Mutating an antibody against a bacterial carrier domain

The target was a carrier domain-containing protein from Eubacterium sp.: MDKIYDILRRIKDMEYSEETKLFSSGIMDSFDMVMLVNLLMDEYKIKVSPAHINLENFDTPKKINDYLSRRSPLPLNQV

The starting heavy and light variable domains, each numbered sequentially, were: VH: EVQLQESGTELVKPGASVKISCKASGYTFTGYEMHWVKQRPEQGLEWIGYIPMFSGRTKYNEKFKVKATLTADQSSSTAYMQLNSLTSEDSAVYFCKRMPILEVFSWYWGQGTTLTVSS VL: DIELTQSPSSLSASLGGKVTITCKASQDAGIFVGWYQHKPGKGPRLLIHYADELYPGIPSRFRGSGSGRDYSFSISNLEGGDIATYYCLQIERGPTFGGGTKLEIK

Modelled complex:
Amino acid sequence: MDKIYDILRRIKDMEYSEETKLFSSGIMDSFDMVMLVNLLMDEYKIKVSPAHINLENFDTPKKINDYLSRRSPLPLNQV
Amino acid sequence: EVQLQESGTELVKPGASVKISCKASGYTFTGYEMHWVKQRPEQGLEWIGYIPMFSGRTKYNEKFKVKATLTADQSSSTAYMQLNSLTSEDSAVYFCKRMPILEVFSWYWGQGTTLTVSS
Amino acid sequence: DIELTQSPSSLSASLGGKVTITCKASQDAGIFVGWYQHKPGKGPRLLIHYADELYPGIPSRFRGSGSGRDYSFSISNLEGGDIATYYCLQIERGPTFGGGTKLEIK
Repeated sequence: MDKIYDILRRIKDMEYSEETKLFSSGIMDSFDMVMLVNLLMDEYKIKVSPAHINLENFDTPKKINDYLSRRSPLPLNQV
Repeated sequence: EVQLQESGTELVKPGASVKISCKASGYTFTGYEMHWVKQRPEQGLEWIGYIPMFSGRTKYNEKFKVKATLTADQSSSTAYMQLNSLTSEDSAVYFCKRMPILEVFSWYWGQGTTLTVSS
Repeated sequence: DIELTQSPSSLSASLGGKVTITCKASQDAGIFVGWYQHKPGKGPRLLIHYADELYPGIPSRFRGSGSGRDYSFSISNLEGGDIATYYCLQIERGPTFGGGTKLEIK
């Protein structure tokens, strides 16, 4: 959770809770979404599927964390 | 399903102003952004700017910051674009398009408004 | 701003053939590139989003590829209904469109 809050503060510096509505509240817009996806892929070494970019997975910090916990990192050090 | 209805064809004189409307109908559970695009045959498509239909700030392409003013009436789900100090360079088809939150490529487009600026 | 240089500006091909269109970005556009089909009297139709992902409902004869600054779009098994102008779009740093490619089928 701490890493997710750090990423969110880099996009928009404010106080977040697990249940803060990011997109449905209007706090974040389409350009913020682009930045968020880029930062998540870079920081967690994952690919985010376009089908997974939705409110069910992304509208709160808790939902983002739960989504990330279901994703396997990219195999950067495997042969 | 979502439908966008733009104001009709506009014929105006140089130096005038025009206000183009774009009304969204159908239901949406989430907020959305209304974007505007200019089309000219020789210049293709140009993004003008957007306005959030609930909260947030408008954003403009720098090229259009002085030319265009975006407003919205959330209660009627209608977005407006005012174009000022019209010249022949403003003759174009103007599209509104609705972008649901988090669906940044899935743009639902209006039919377009043809603006002709002529002496 | 990211400029997209789309090539070619027009092309002509035969039914059943294959065409390829490119977009070169002035800066890294990542995965945030899409490809649209535009026919007169209609709004643009999304074909490919996130550089290489086929939009739901679009036939698999449409394909996208690329990353960084170099993006490619192709149409296989060309049909008469493919006569249109095609655009790339990036949204990495505010939306900008490529100049368009007018496709004719002979």

All structures and effects on binding described here were computed, and none was measured.

Trial 1 made two light-chain mutations, F to I at position 32 and Y to D at position 50. F32 had packed against the target's V34, V37 and N38, and Y50 against its P50 and I53. Predicted binding was far weaker. No reliable bound arrangement emerged, perhaps because two rings had left largely nonpolar surfaces, one of them replaced by a charge.

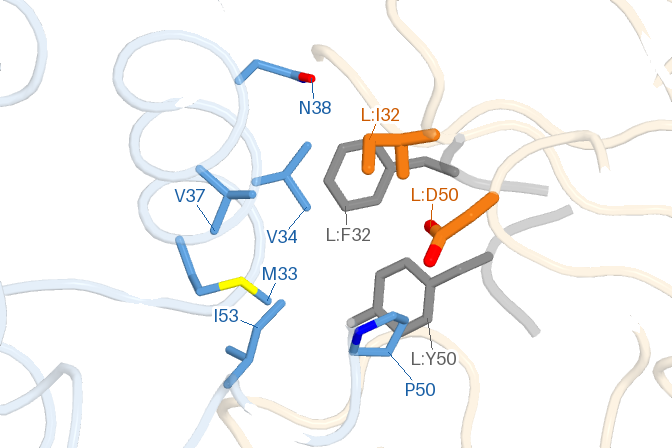
Light F32I and Y50D near target V34, V37, N38, P50 and I53, with old side chains gray, new ones orange and target residues blue. These views use one predicted model apiece and draw its polar contacts as dashes; the text goes by what most predictions agree on, which may be fewer bonds.

Trial 2 changed heavy S to A at position 55, which had grazed target S25 and G26, and light F to L at position 32. This was predicted to be very harmful. Again the complex could not be modelled with confidence. Both trials had removed the ring at light 32, suggesting that an aliphatic side chain was a poor substitute, though neither tested it alone.

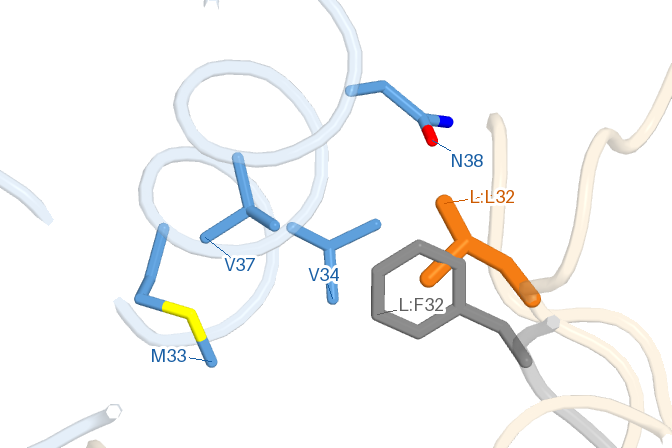
Light F32L beside target M33, V34, V37 and N38.

Trial 3 mutated heavy P to F at position 52 and heavy E to Q at position 103, neither of which had touched the target consistently. The pair came out ahead in the prediction and gave the new working design. F52 lay against target S25 and G26, while heavy Q103 and R57 hydrogen-bonded to the backbone of target I53 and G26, respectively. Either mutation may have helped by engaging unused surface.

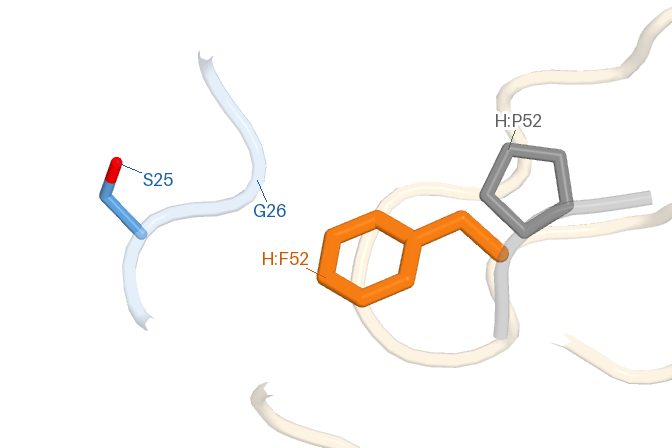
Heavy P52F beside target S25 and G26.

Trial 4 changed light F to W at position 32, against the target helix bearing V34, V37 and N38, and light I to V at position 91, against V34. Predicted binding was stronger, and both were kept. W32 retained the old contacts, reached M33 and hydrogen-bonded to N38, while V91 only brushed V34. Tryptophan's wider ring and NH donor plausibly suited this partly polar surface.

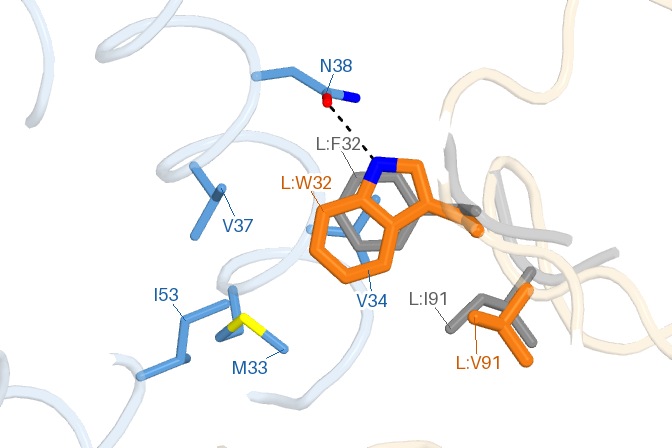
Light F32W and I91V with target M33, V34, V37 and N38.

Trial 5 mutated heavy E to S at position 33 and heavy Y to G at position 50. E33 had hydrogen-bonded to the side chain and backbone of target S30, despite lying near the like-charged D29. Y50 had bonded to D29 and packed against it and F31. The change was predicted to be deleterious. The small replacements scarcely reached the target, and heavy K59 lost its salt bridge to D29. The polar network apparently mattered more than relieving charge repulsion.

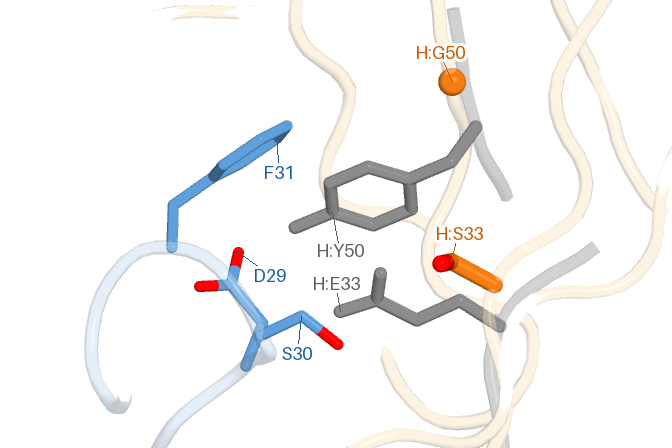
Heavy E33S and Y50G near target D29, S30 and F31.

Trial 6 made three light mutations: Y to L at position 50, V to I at position 91 and E to P at position 92. The old residues had, respectively, covered target P50 and I53, brushed V34 and hydrogen-bonded to N38. The design fell far behind in the prediction. L50 reached only P50, and the N38 bond disappeared. Lost coverage or a proline-constrained loop could have been responsible.

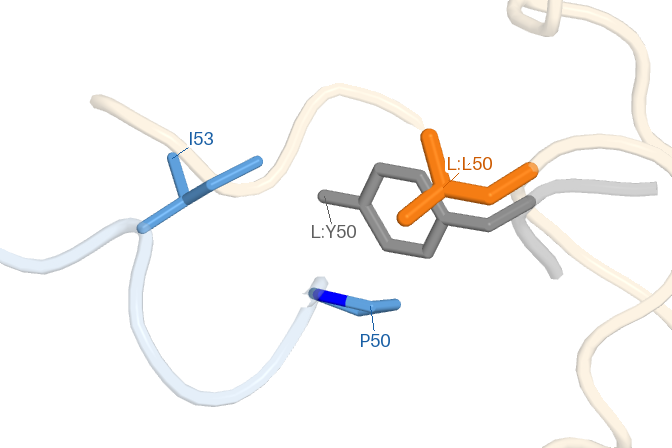
Light Y50L beside target P50 and I53.

Trial 7 changed heavy G to L at position 31, which had skimmed target F23 and S24, and heavy I to W at position 101, which had rested on F23, D29 and S30. Predicted binding was weaker. L31 met S24, but W101 gave up its old partners for L55, and heavy V104 lost target M33. The bulky ring may have displaced the heavy CDR3 loop.

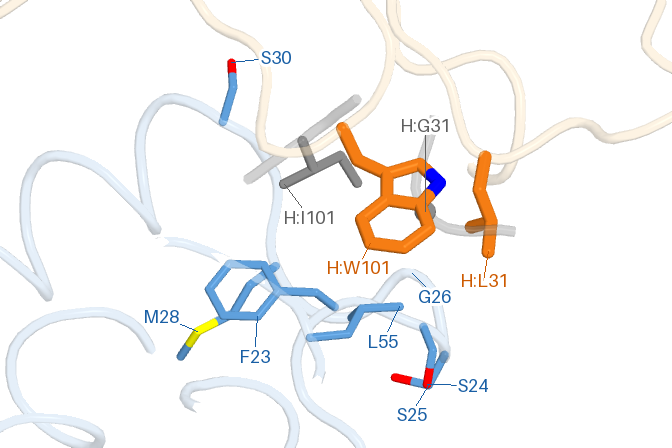
Heavy I101W and G31L near target F23, S24, S30 and L55.

Trial 8 mutated heavy I to V at position 101 and heavy L to F at position 102. L102 had occupied a mostly hydrophobic target patch formed by F23, M33, I53, N54, L55 and F58. The pair was predicted to be neutral and was not kept. Both positions retained their partners, suggesting some tolerance among nonpolar side chains.

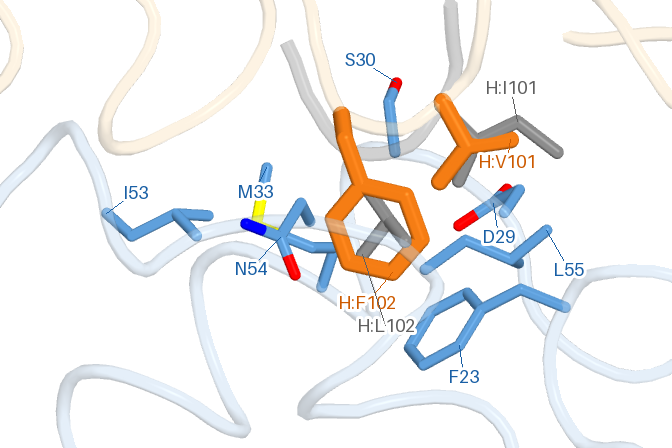
Heavy L102F and I101V with target F23, S30, M33, I53 and L55.

Trial 9 changed heavy R to K at position 57, which had bonded to the backbone of target G26, and light G to S at position 94, at the edge of target F31. Predicted binding hardly changed, and the working design stood. K57 lost the bond and sat near the like-charged target K12, while S94 remained peripheral. That bond seemed dispensable.

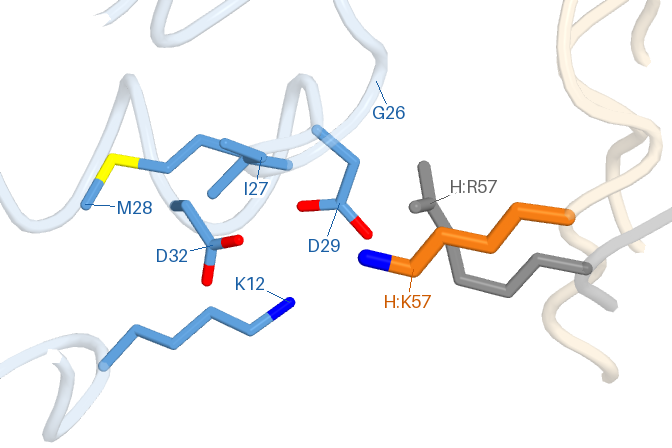
Heavy R57K near target K12, G26 and D29.

Trial 10 mutated heavy Y to N at position 50, against target D29 and F31, and heavy I to K at position 101, against F23, D29 and S30. By the model, this design was less likely to bind. N50 lost the D29 bond and only grazed F31, while K101 bonded to the F23 backbone and touched S24. The new bond probably could not repay the lost tyrosine contacts and nonpolar packing.

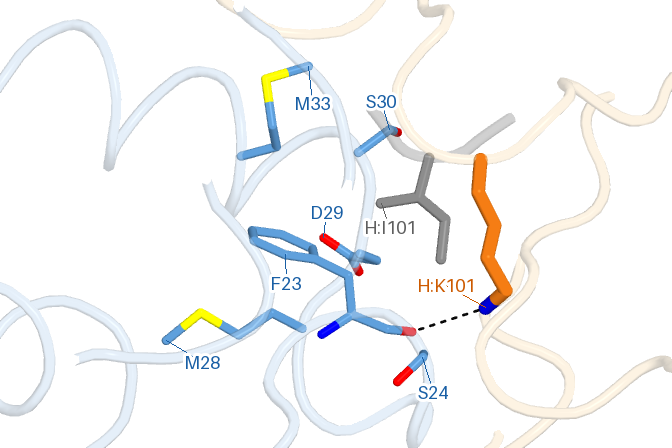
Heavy I101K near target F23, S24, D29 and S30.

Trial 11 changed light I to Y at position 31, which had only just reached target M41, and light E to L at position 53, which had lain on target P50. The mutations were predicted to be beneficial and entered the working design. Y31 packed against K47 and bonded to the V48 backbone, while L53 stayed on P50. Tyrosine's reach and leucine's nonpolar match to proline were both plausible contributors.

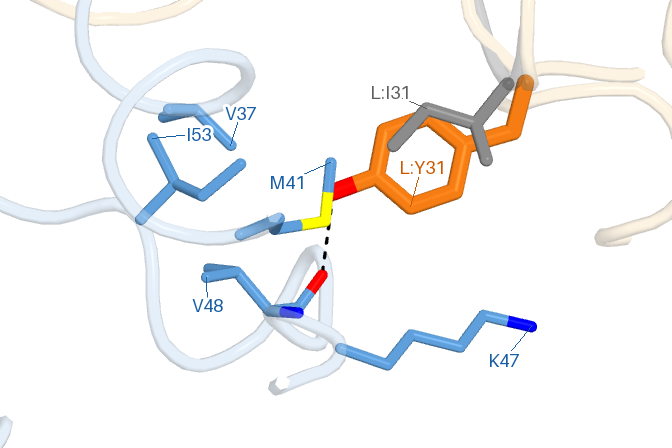
Light I31Y near target M41, K47 and V48.

Trial 12 mutated light G to A at position 94 and light P to R at position 95. G94 had skirted target F31, and P95 had packed against it. The pair was predicted to be harmless but no improvement, and was dropped. R95 kept F31 and added a hydrogen bond to S30, while A94 stayed marginal. The contacts did not explain the absence of a gain.

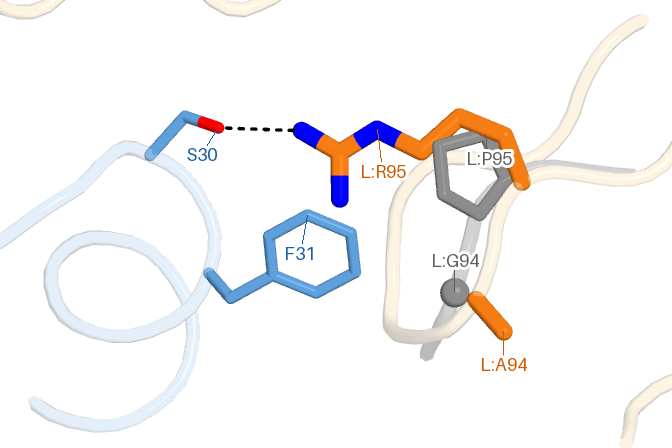
Light P95R and G94A beside target S30 and F31.

Trial 13 changed heavy T to Y at position 30, previously without a lasting contact, and light Y to K at position 31, which had engaged target K47 and V48. The design came out behind in the prediction. Heavy Y30 reached S24 and L55, but light K31 made no stable contact and light Y50 lost I53. Lysine lacked the ring and may have been repelled by K47.

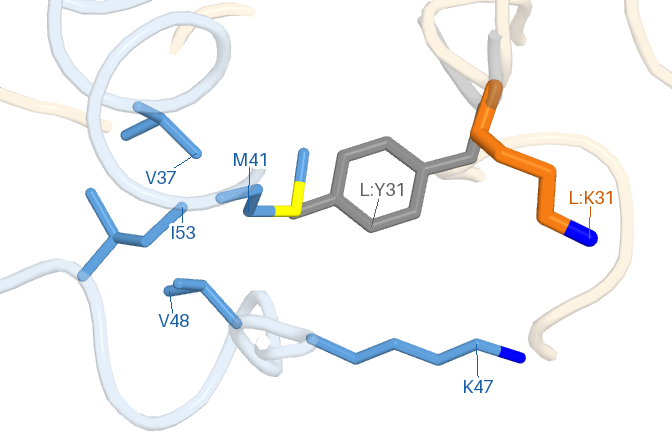
Light Y31K near target M41, K47 and V48.

Trial 14 mutated heavy F to Y at position 52, on target G26, and light Y to W at position 31, on K47 and V48. Predicted binding was about the same, so neither was adopted. Y52 added packing and a backbone hydrogen bond at S24, while W31 moved onto M41 and P50. Both sites seemed to accept another aromatic residue.

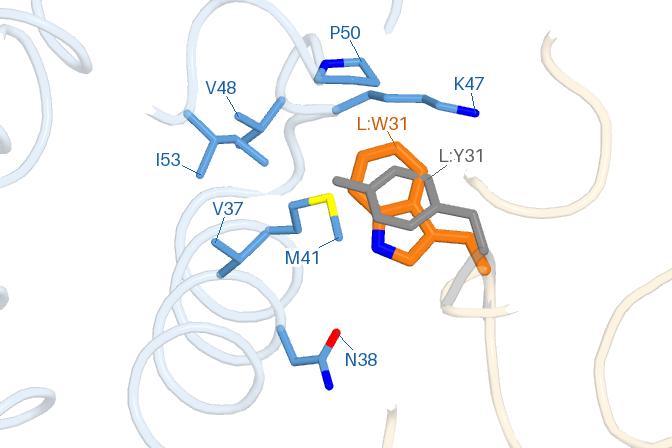
Light Y31W near target M41, K47, V48 and P50.

Trial 15 changed heavy K to Y at position 59 and light W to F at position 32. K59 had paired with target D29 and touched F31, while W32 had spanned the helix from M33 to N38. This was predicted to be harmful. Y59 kept only F31, although heavy R57 took over the salt bridge. F32 lost M33 and N38, which may have been the greater cost.

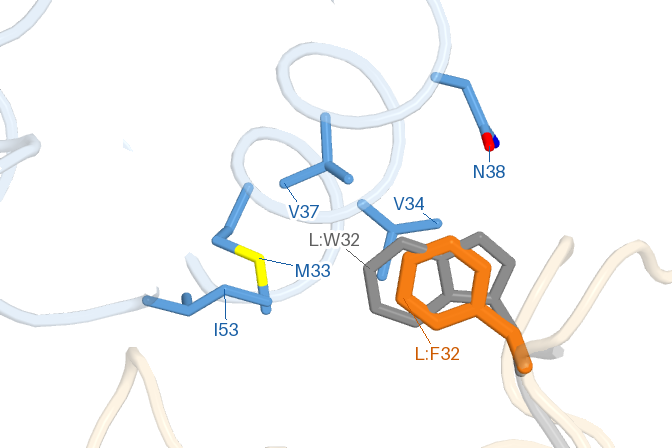
Light W32F beside target M33, V34, V37 and N38.

Trial 16 introduced heavy E to L at position 33, heavy F to L at position 52 and light E to L at position 92. The old residues had bonded to target S30, covered G26 and bonded to N38, respectively. Predicted binding was weaker. L52 kept G26 and L33 packed against D29 and F31, but both glutamates' hydrogen bonds vanished, as did the heavy K59 salt bridge. As in trial 5, disturbing the network around D29 and S30 was a likely cause.

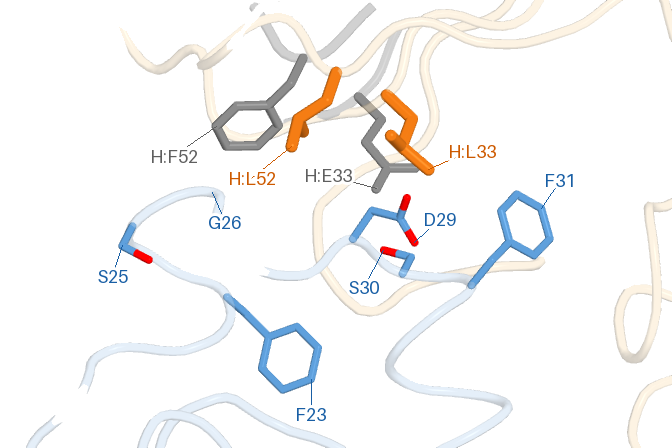
Heavy E33L and F52L near target G26, D29, S30 and F31.

Trial 17 mutated heavy M to Q at position 99, heavy W to K at position 107 and light E to V at position 92. M99 had grazed target S30, W107 had made no regular contact, and E92 had bonded to N38. The set was predicted to be helpful and was carried forward. Q99 hydrogen-bonded to S30, K107 still lacked a partner, and light W32 gained I53. V92 merely brushed V34, so the E92 bond was evidently expendable here. Glutamine may have suited the serine better than methionine had.

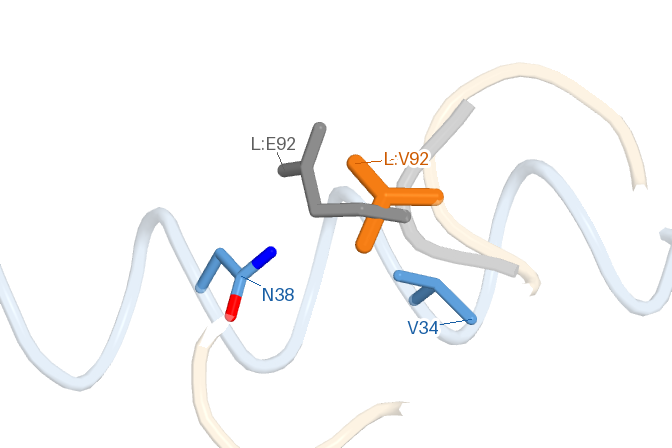
Light E92V beside target V34 and N38.

Trial 18 changed heavy V to T at position 104, on target M33, and light Y to V at position 31, which had bonded to the V48 backbone and now lay on P50. The model made this design less likely to bind. T104 shifted to V34, V31 lost contact, and light W32 lost I53. Valine was probably too short, and threonine perhaps too polar for methionine.

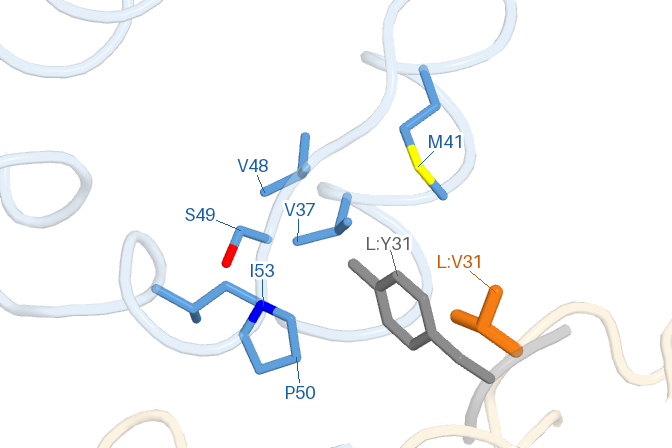
Light Y31V near target M41, V48 and P50.

The best design came from trial 17, with predicted binding far stronger than at the start and a confidently modelled interface. It carried heavy F52, Q99, Q103 and K107, and light Y31, W32, L53, V91 and V92: VH: EVQLQESGTELVKPGASVKISCKASGYTFTGYEMHWVKQRPEQGLEWIGYIFMFSGRTKYNEKFKVKATLTADQSSSTAYMQLNSLTSEDSAVYFCKRQPILQVFSKYWGQGTTLTVSS VL: DIELTQSPSSLSASLGGKVTITCKASQDAGYWVGWYQHKPGKGPRLLIHYADLLYPGIPSRFRGSGSGRDYSFSISNLEGGDIATYYCLQVVRGPTFGGGTKLEIK

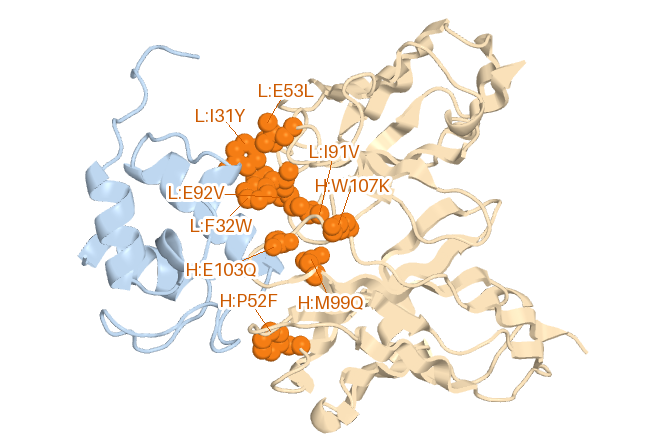
The final complex, with the target pale blue, the binder pale orange and side chains that differ from the start as orange spheres.

Because mutations came in groups, individual preferences remained inferences. Around target D29, S30 and F31, the predictions favored hydrogen-bonding side chains at heavy E33, Y50 and Q99, with positive K59 and R57 facing D29. On the patch around target F23, M33 and L55, they favored nonpolar residues: I or V at heavy 101, L or F at 102, and V at 104. An aromatic residue at heavy 52 suited target G26.

In the light chain, the predictions favored W32 across the target helix from M33 to N38, a large aromatic at 31 reaching toward V48 and P50, and Y50 and L53 over target P50. They argued against removing the rings at light 31, 32 and 50 or heavy 50, replacing heavy E33 with a small or nonpolar residue, and placing a bulky or charged side chain at heavy 101.